The target was a DUF892 family protein from Halomonas: MTKTEMPMPACPPEMHARPSPADQPLSLTYDHESREMERYRGLALSFLPTRPHVSRLMATLGIECEQRLGALETLAEQLQRRHCLPVTLARRRVLAEQYRLHLFISDDAMASQTLSYALAFAQHSLQFSELMARHCQLTRLDALLARFVDGKRHECRLLEEVRDQTQRAAVGT

The starting binder was a nanobody, numbered sequentially along its chain: QLQLVESGGGLVQAGGSMRLSCAASRNIISYLVGWHRQAPGKQRELVAKIDGDGTGYADSVKGRFTISRDNTKNTVYLQMNSLKVEDTAVYYCAALDKRTPDAYWGQGTQVTVSS

All structures and binding outcomes described here were predicted by computation rather than measured.

## Step 1: S30N/G54L

Neither Ser30 in the binder's CDR1 nor Gly54 in its CDR2 kept a lasting contact with the target. S30N/G54L left the predicted hold tighter than that of the starting binder, and the variant became the working design. Asn30 stayed out of the interface, while Leu54 lay against target Leu89, Arg92 and Arg93. Arginine has a hydrocarbon stem beneath its charged tip, so even a charged helix can offer leucine a useful surface. This packing was the likelier source of the gain, although neither change was tested alone.

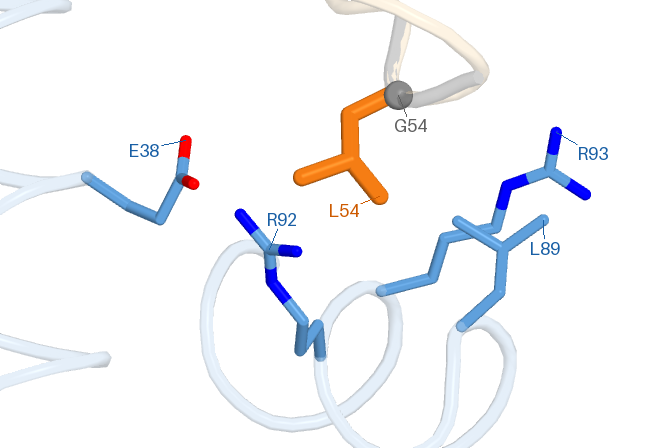
G54L near target Glu38, Leu89, Arg92 and Arg93, with the old residue in gray, the new side chain in orange and the target's residues in blue. The close-ups each come from a single predicted structure, whose polar contacts are dashed; only those that persist from model to model count as bonds in the text.

## Step 2: L32M/P101W

Binder Leu32 rested on target Arg41 and Leu45, while Pro101 in CDR3 lay against target Arg56 and made a backbone hydrogen bond to it. L32M/P101W was predicted to bind far more loosely than the working design and was dropped. The variant could not be placed reliably on the target, so no new contacts could be assigned. Tryptophan may have been too large for the space beside Arg56, but the methionine could also have contributed.

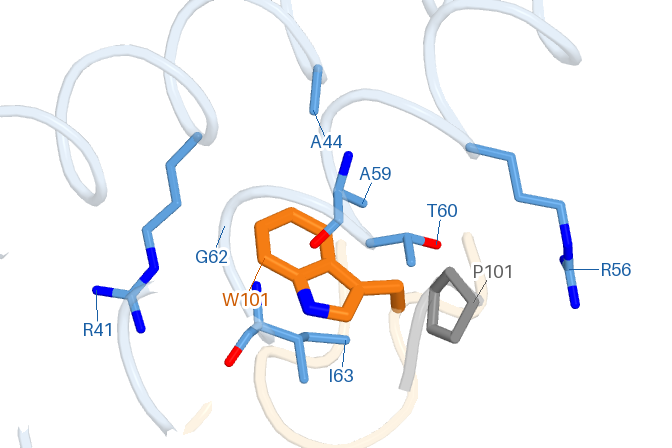
P101W laid onto the working design's pose, near target Arg56, Ala59, Thr60 and Ile63.

## Step 3: V33M

Binder Val33 in CDR1 only grazed target Leu45. V33M left the modelled interaction about the same and was not kept. Methionine made the same marginal contact despite its greater length, which suggested that this side chain was poorly placed to add to the interface.

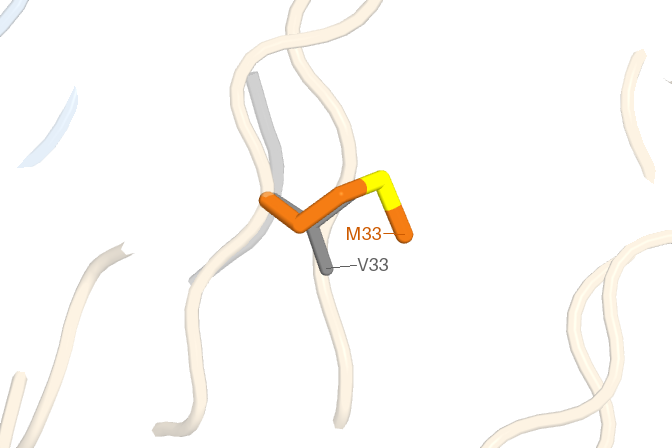
V33M, with no target residue close enough to be drawn.

## Step 4: D102S

Binder Asp102 in CDR3 formed a salt bridge with target Arg56. For D102S, the prediction was weaker binding, so the aspartate stayed. Ser102 found no stable partner, and the backbone hydrogen bond between binder Pro101 and Arg56 disappeared as well. The negative charge probably both attracted the arginine and held it in position for the neighboring backbone, a double role that neutral serine could not fill.

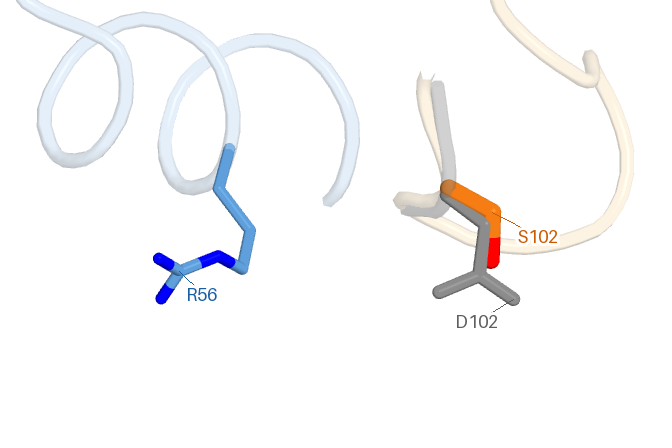
D102S beside target Arg56.

## Step 5: Y57L/A58L

Tyr57 and Ala58 in the binder's CDR2 each brushed target Leu103. With Y57L/A58L, predicted binding held roughly steady, and the working design was retained. Leu57 just reached target Arg100, while Leu58 settled against target Phe104. Leucine suits an aromatic neighbor, but here the new contact either added little or was offset by the loss of the tyrosine.

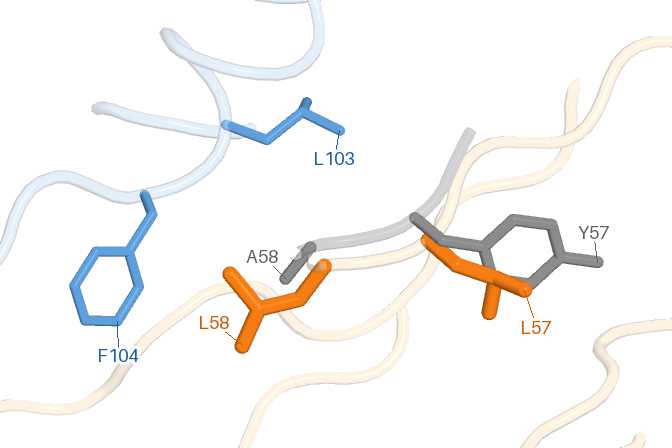
Y57L/A58L near target Leu103 and Phe104.

## Step 6: P101A

Binder Pro101 still lay against target Arg56, sharing a backbone hydrogen bond with it. P101A tightened the predicted hold on the target and entered the working design. Ala101 touched both Arg56 and target Ala59, and the backbone hydrogen bond to Arg56 now came from binder Thr100. Removing proline's constraining ring probably let CDR3 settle more closely against this helix. A snug site would also fit the poor result of the tryptophan-containing variant in step 2.

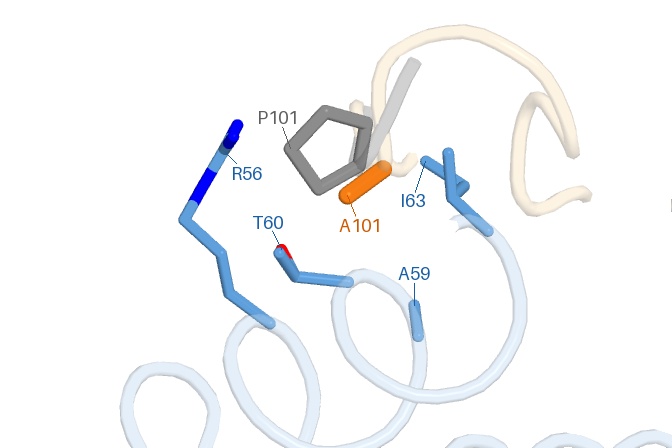
P101A beside target Arg56, Ala59, Thr60 and Ile63.

## Step 7: G34E/D53R

Binder Gly34 in CDR1 made only glancing contact with target Leu45, and Asp53 in CDR2 had no regular partner on the target. G34E/D53R came out far looser than the working design in the prediction and was discarded. No dependable binding arrangement emerged. One plausible cause was the cost of burying a charged glutamate beside the nonpolar Leu45, though the charge reversal at position 53 could not be excluded.

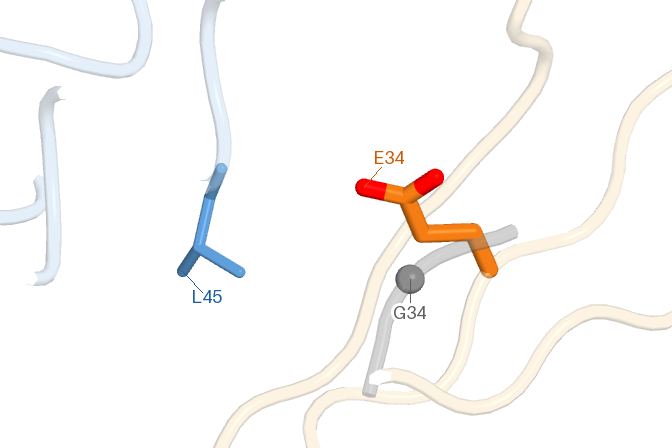
G34E near target Leu45.

## Step 8: D51F/R99Y

Binder Asp51 in CDR2 formed a salt bridge with target Arg41 while sitting near the similarly charged target Glu38. Binder Arg99 in CDR3 lightly touched target Ile63. D51F/R99Y weakened the computed interaction and was not adopted. Phe51 leaned on Arg41 but could not pair with its charge, and Tyr99 remained at the edge of Ile63. Binder Leu54 lost a contact it had by then made with Glu38, and binder Lys98 no longer rested against Arg41. The salt bridge was probably worth more than any relief from repulsion by Glu38, although R99Y may have shared in the loss.

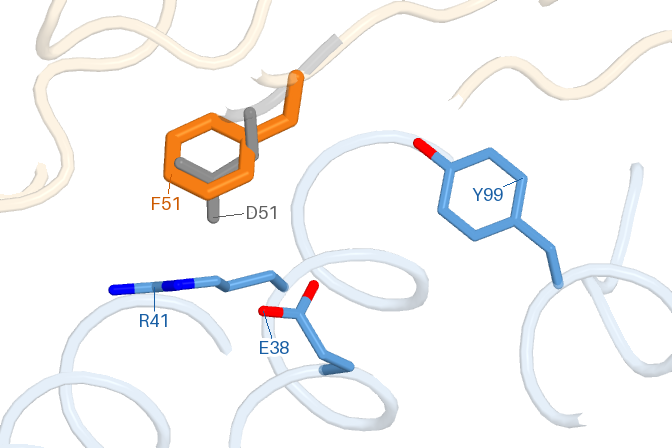
D51F near target Glu38, Arg41 and Tyr99.

## Step 9: A103I

Binder Ala103 in CDR3 sat against target Leu48. With A103I, predicted binding worsened sharply, and alanine was retained. Ile103 still touched Leu48, but contacts elsewhere gave way: the salt bridge from binder Asp51 to target Arg41, the packing of binder Leu54 against target Glu38, and the backbone hydrogen bond from binder Thr100 to target Arg56. The branched side chain probably acted as a wedge where a methyl group had already filled the space.

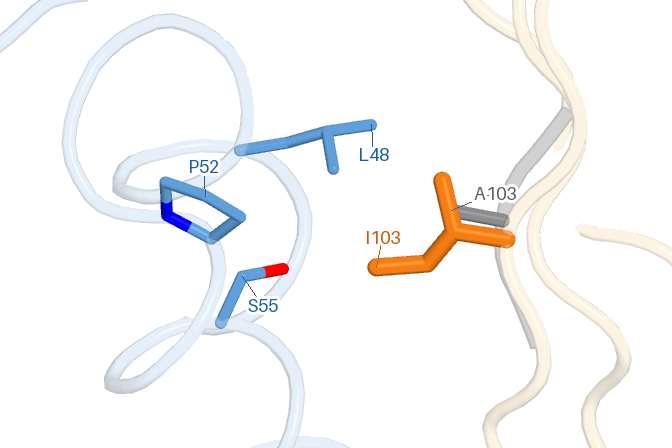
A103I near target Leu48, Pro52 and Ser55.

## Step 10: G34M

Binder Gly34, which skimmed target Leu45, was next changed on its own. For G34M, the computed result was weaker binding, so glycine remained. Met34 reached target Leu45 and Leu48, but binder Arg44, Leu46 and Leu54 lost their respective contacts with target Pro49, Leu45 and Glu38. Methionine matched the nonpolar character of the site, so lack of room was the likely difficulty, and the same may have applied to glutamate in step 7.

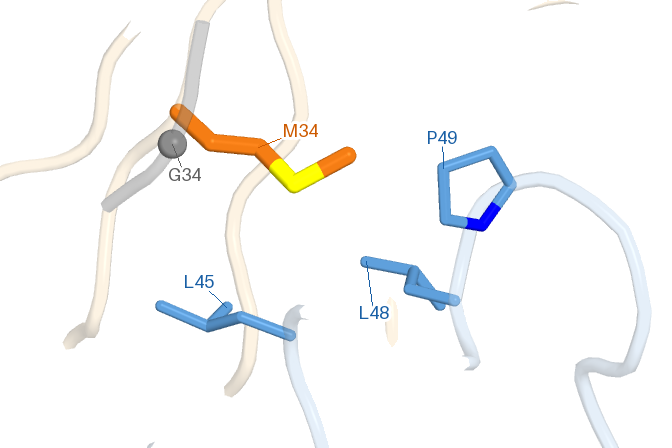
G34M near target Leu45, Leu48 and Pro49.

## Step 11: A58P

In the working design, binder Ala58 now made a backbone hydrogen bond to target His102. A58P left the predicted hold about as it was and was not carried forward. Proline, which has no backbone amide hydrogen, lay against target Phe104, and the hydrogen bond was gone. The two interactions may have been of similar worth.

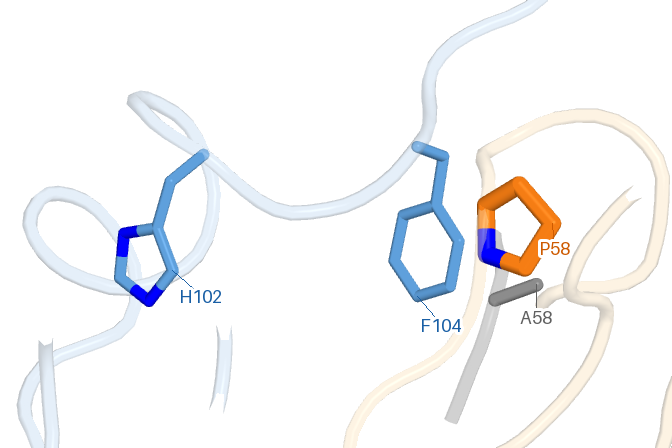
A58P beside target His102 and Phe104.

## Step 12: K49G

Binder Lys49 in CDR2 stretched across target Gly42 and Leu45. K49G was predicted to be nearly indistinguishable from the working design, which kept its lysine. Glycine scarcely reached Leu45, but binder Asp51 no longer sat close to the negative charge of target Glu38. Reduced repulsion may have balanced the lost packing, or the lysine may have contributed little to begin with.

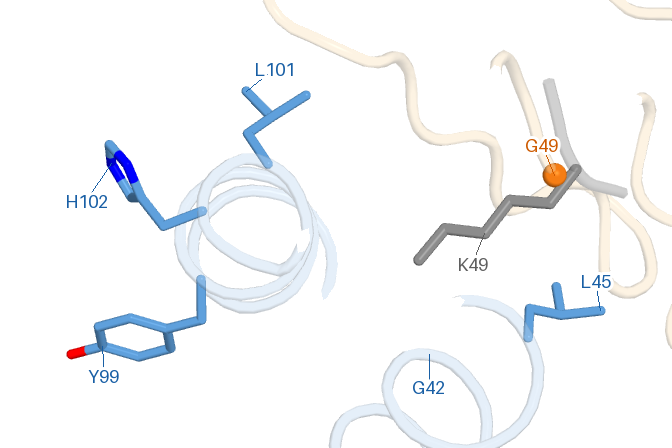
K49G near target Gly42, Leu45, Tyr99, Leu101 and His102.

## Step 13: L54D/R99K

Binder Leu54 rested against target Glu38, and binder Arg99 grazed target Ile63. L54D/R99K left the strength of the modelled interaction essentially alone and was set aside. The binder shifted, forming salt bridges from Asp54 to target Arg93 and from Lys99 to target Glu66, while binder Ala58 replaced binder Glu45 against target Phe104. Asp54 also took over from Asp51 as the negative charge near Glu38. Exposed salt bridges compete with water, and these probably did no more than repay the loss of the leucine's packing.

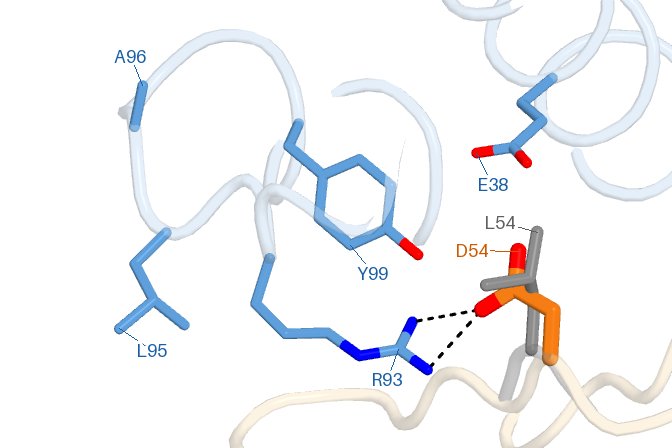
L54D near target Glu38, Arg93 and Ala96.

## Step 14: L32Y/A58R

Binder Leu32 lay on target Arg41 and Leu45, and binder Ala58 had its backbone hydrogen bond to target His102. With L32Y/A58R, predicted binding improved, and both changes joined the working design. Tyr32 kept the same partners as the leucine. Arg58 lay along target Phe104 and formed hydrogen bonds to the backbone of Phe104 and Ile105, as well as to Ser106.

The binder also moved. Its Leu46 gained contacts with target Ser46 and Phe104, and its Asp59 paired with target Arg100, although its Glu45 left Phe104 and its Ala101 no longer packed against target Arg56. Arginine's reach and hydrogen-bond donors probably suited this target loop, offering something leucine and proline had not. Its share of the gain could not be separated from that of Tyr32.

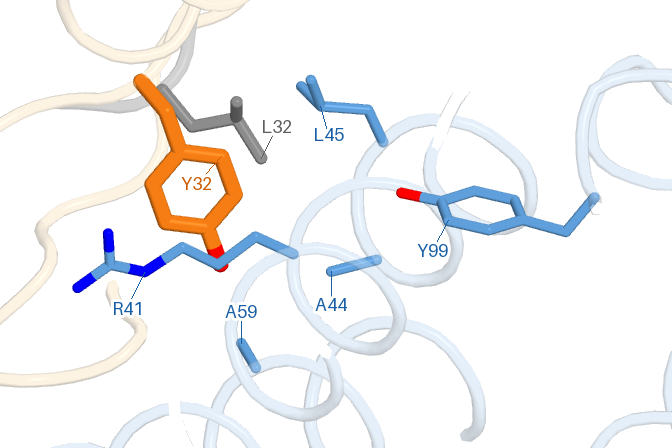
L32Y near target Arg41, Ala44 and Leu45.

## Step 15: R58A/K98L

Binder Arg58 engaged the target loop from Phe104 to Ser106, while binder Lys98 lay against target Arg41 despite their shared positive charge. For R58A/K98L, the prediction was much weaker binding, and both original residues stayed. Leu98 preserved the contact with Arg41 without the repulsion, but Ala58 only brushed target His102. Binder His36 lost its hydrogen bond to the backbone of target Leu45, and binder Leu46 came away from target Ser46 and Phe104. Losing the arginine's anchorage was the likelier cause, though K98L was not tested separately.

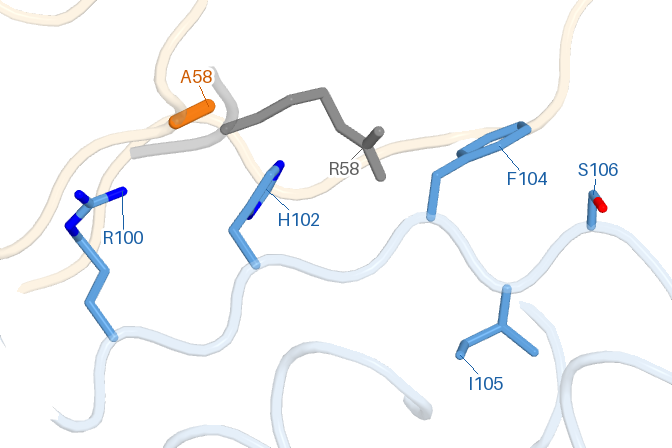
R58A near target His102, Phe104, Ile105 and Ser106.

## Step 16: L54W/A101Y

Binder Leu54 touched target Glu38 and Arg92, and binder Ala101 sat against target Ala59 with a backbone hydrogen bond to target Arg56. L54W/A101Y left the predicted hold far looser and was rejected. The complex was too uncertain for its contacts to be read. As in step 2, a large aromatic residue at position 101 may have collided with the target helix, though Trp54 could also have crowded its own site.

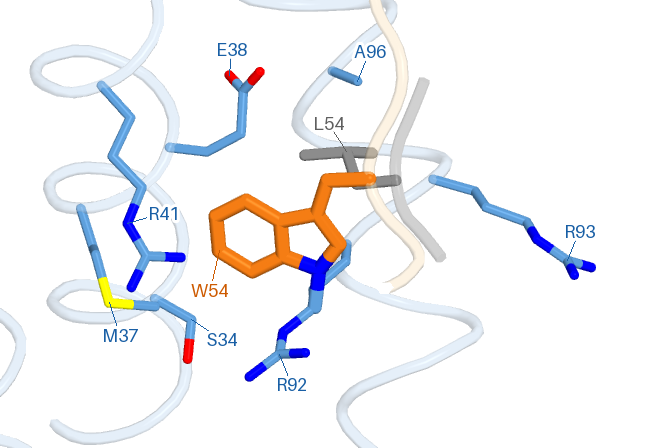
L54W near target Glu38, Arg41, Arg92 and Arg93.

## The final design

The best design overall came from step 14. It carried S30N/L32Y/G54L/A58R/P101A and was predicted to bind far better than the starting nanobody.

Its sequence was: QLQLVESGGGLVQAGGSMRLSCAASRNIINYYVGWHRQAPGKQRELVAKIDGDLTGYRDSVKGRFTISRDNTKNTVYLQMNSLKVEDTAVYYCAALDKRTADAYWGQGTQVTVSS

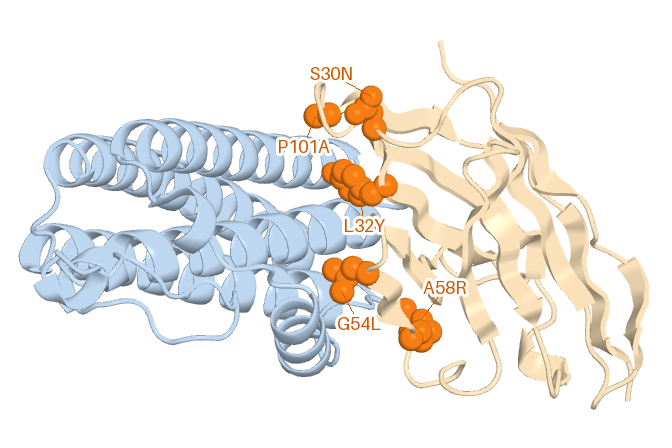
The final complex, with the target in pale blue, the binder in pale orange and the side chains that differ from the start as orange spheres.

The predictions favored a close, largely nonpolar fit over target Leu45, Leu48 and Pro49, supplied by binder Tyr32, His36, Leu46, Leu96, Ala103 and Trp105. Around this patch they favored polar anchors: binder Asp102 paired with target Arg56 and, on the evidence of double changes, binder Asp51 paired with target Arg41 and binder Arg58 bonded to the target loop at Phe104 to Ser106. Leucine suited binder position 54, although aspartate was tolerated there alongside R99K.

The main things to avoid, by the same predictions, were removing those anchors and adding bulk where the binder already lay close to the target. Glycine at binder position 34 and alanine at 101 and 103 fared best, and every variant that enlarged one of these positions was predicted to bind more weakly, even when the new side chain made additional contacts.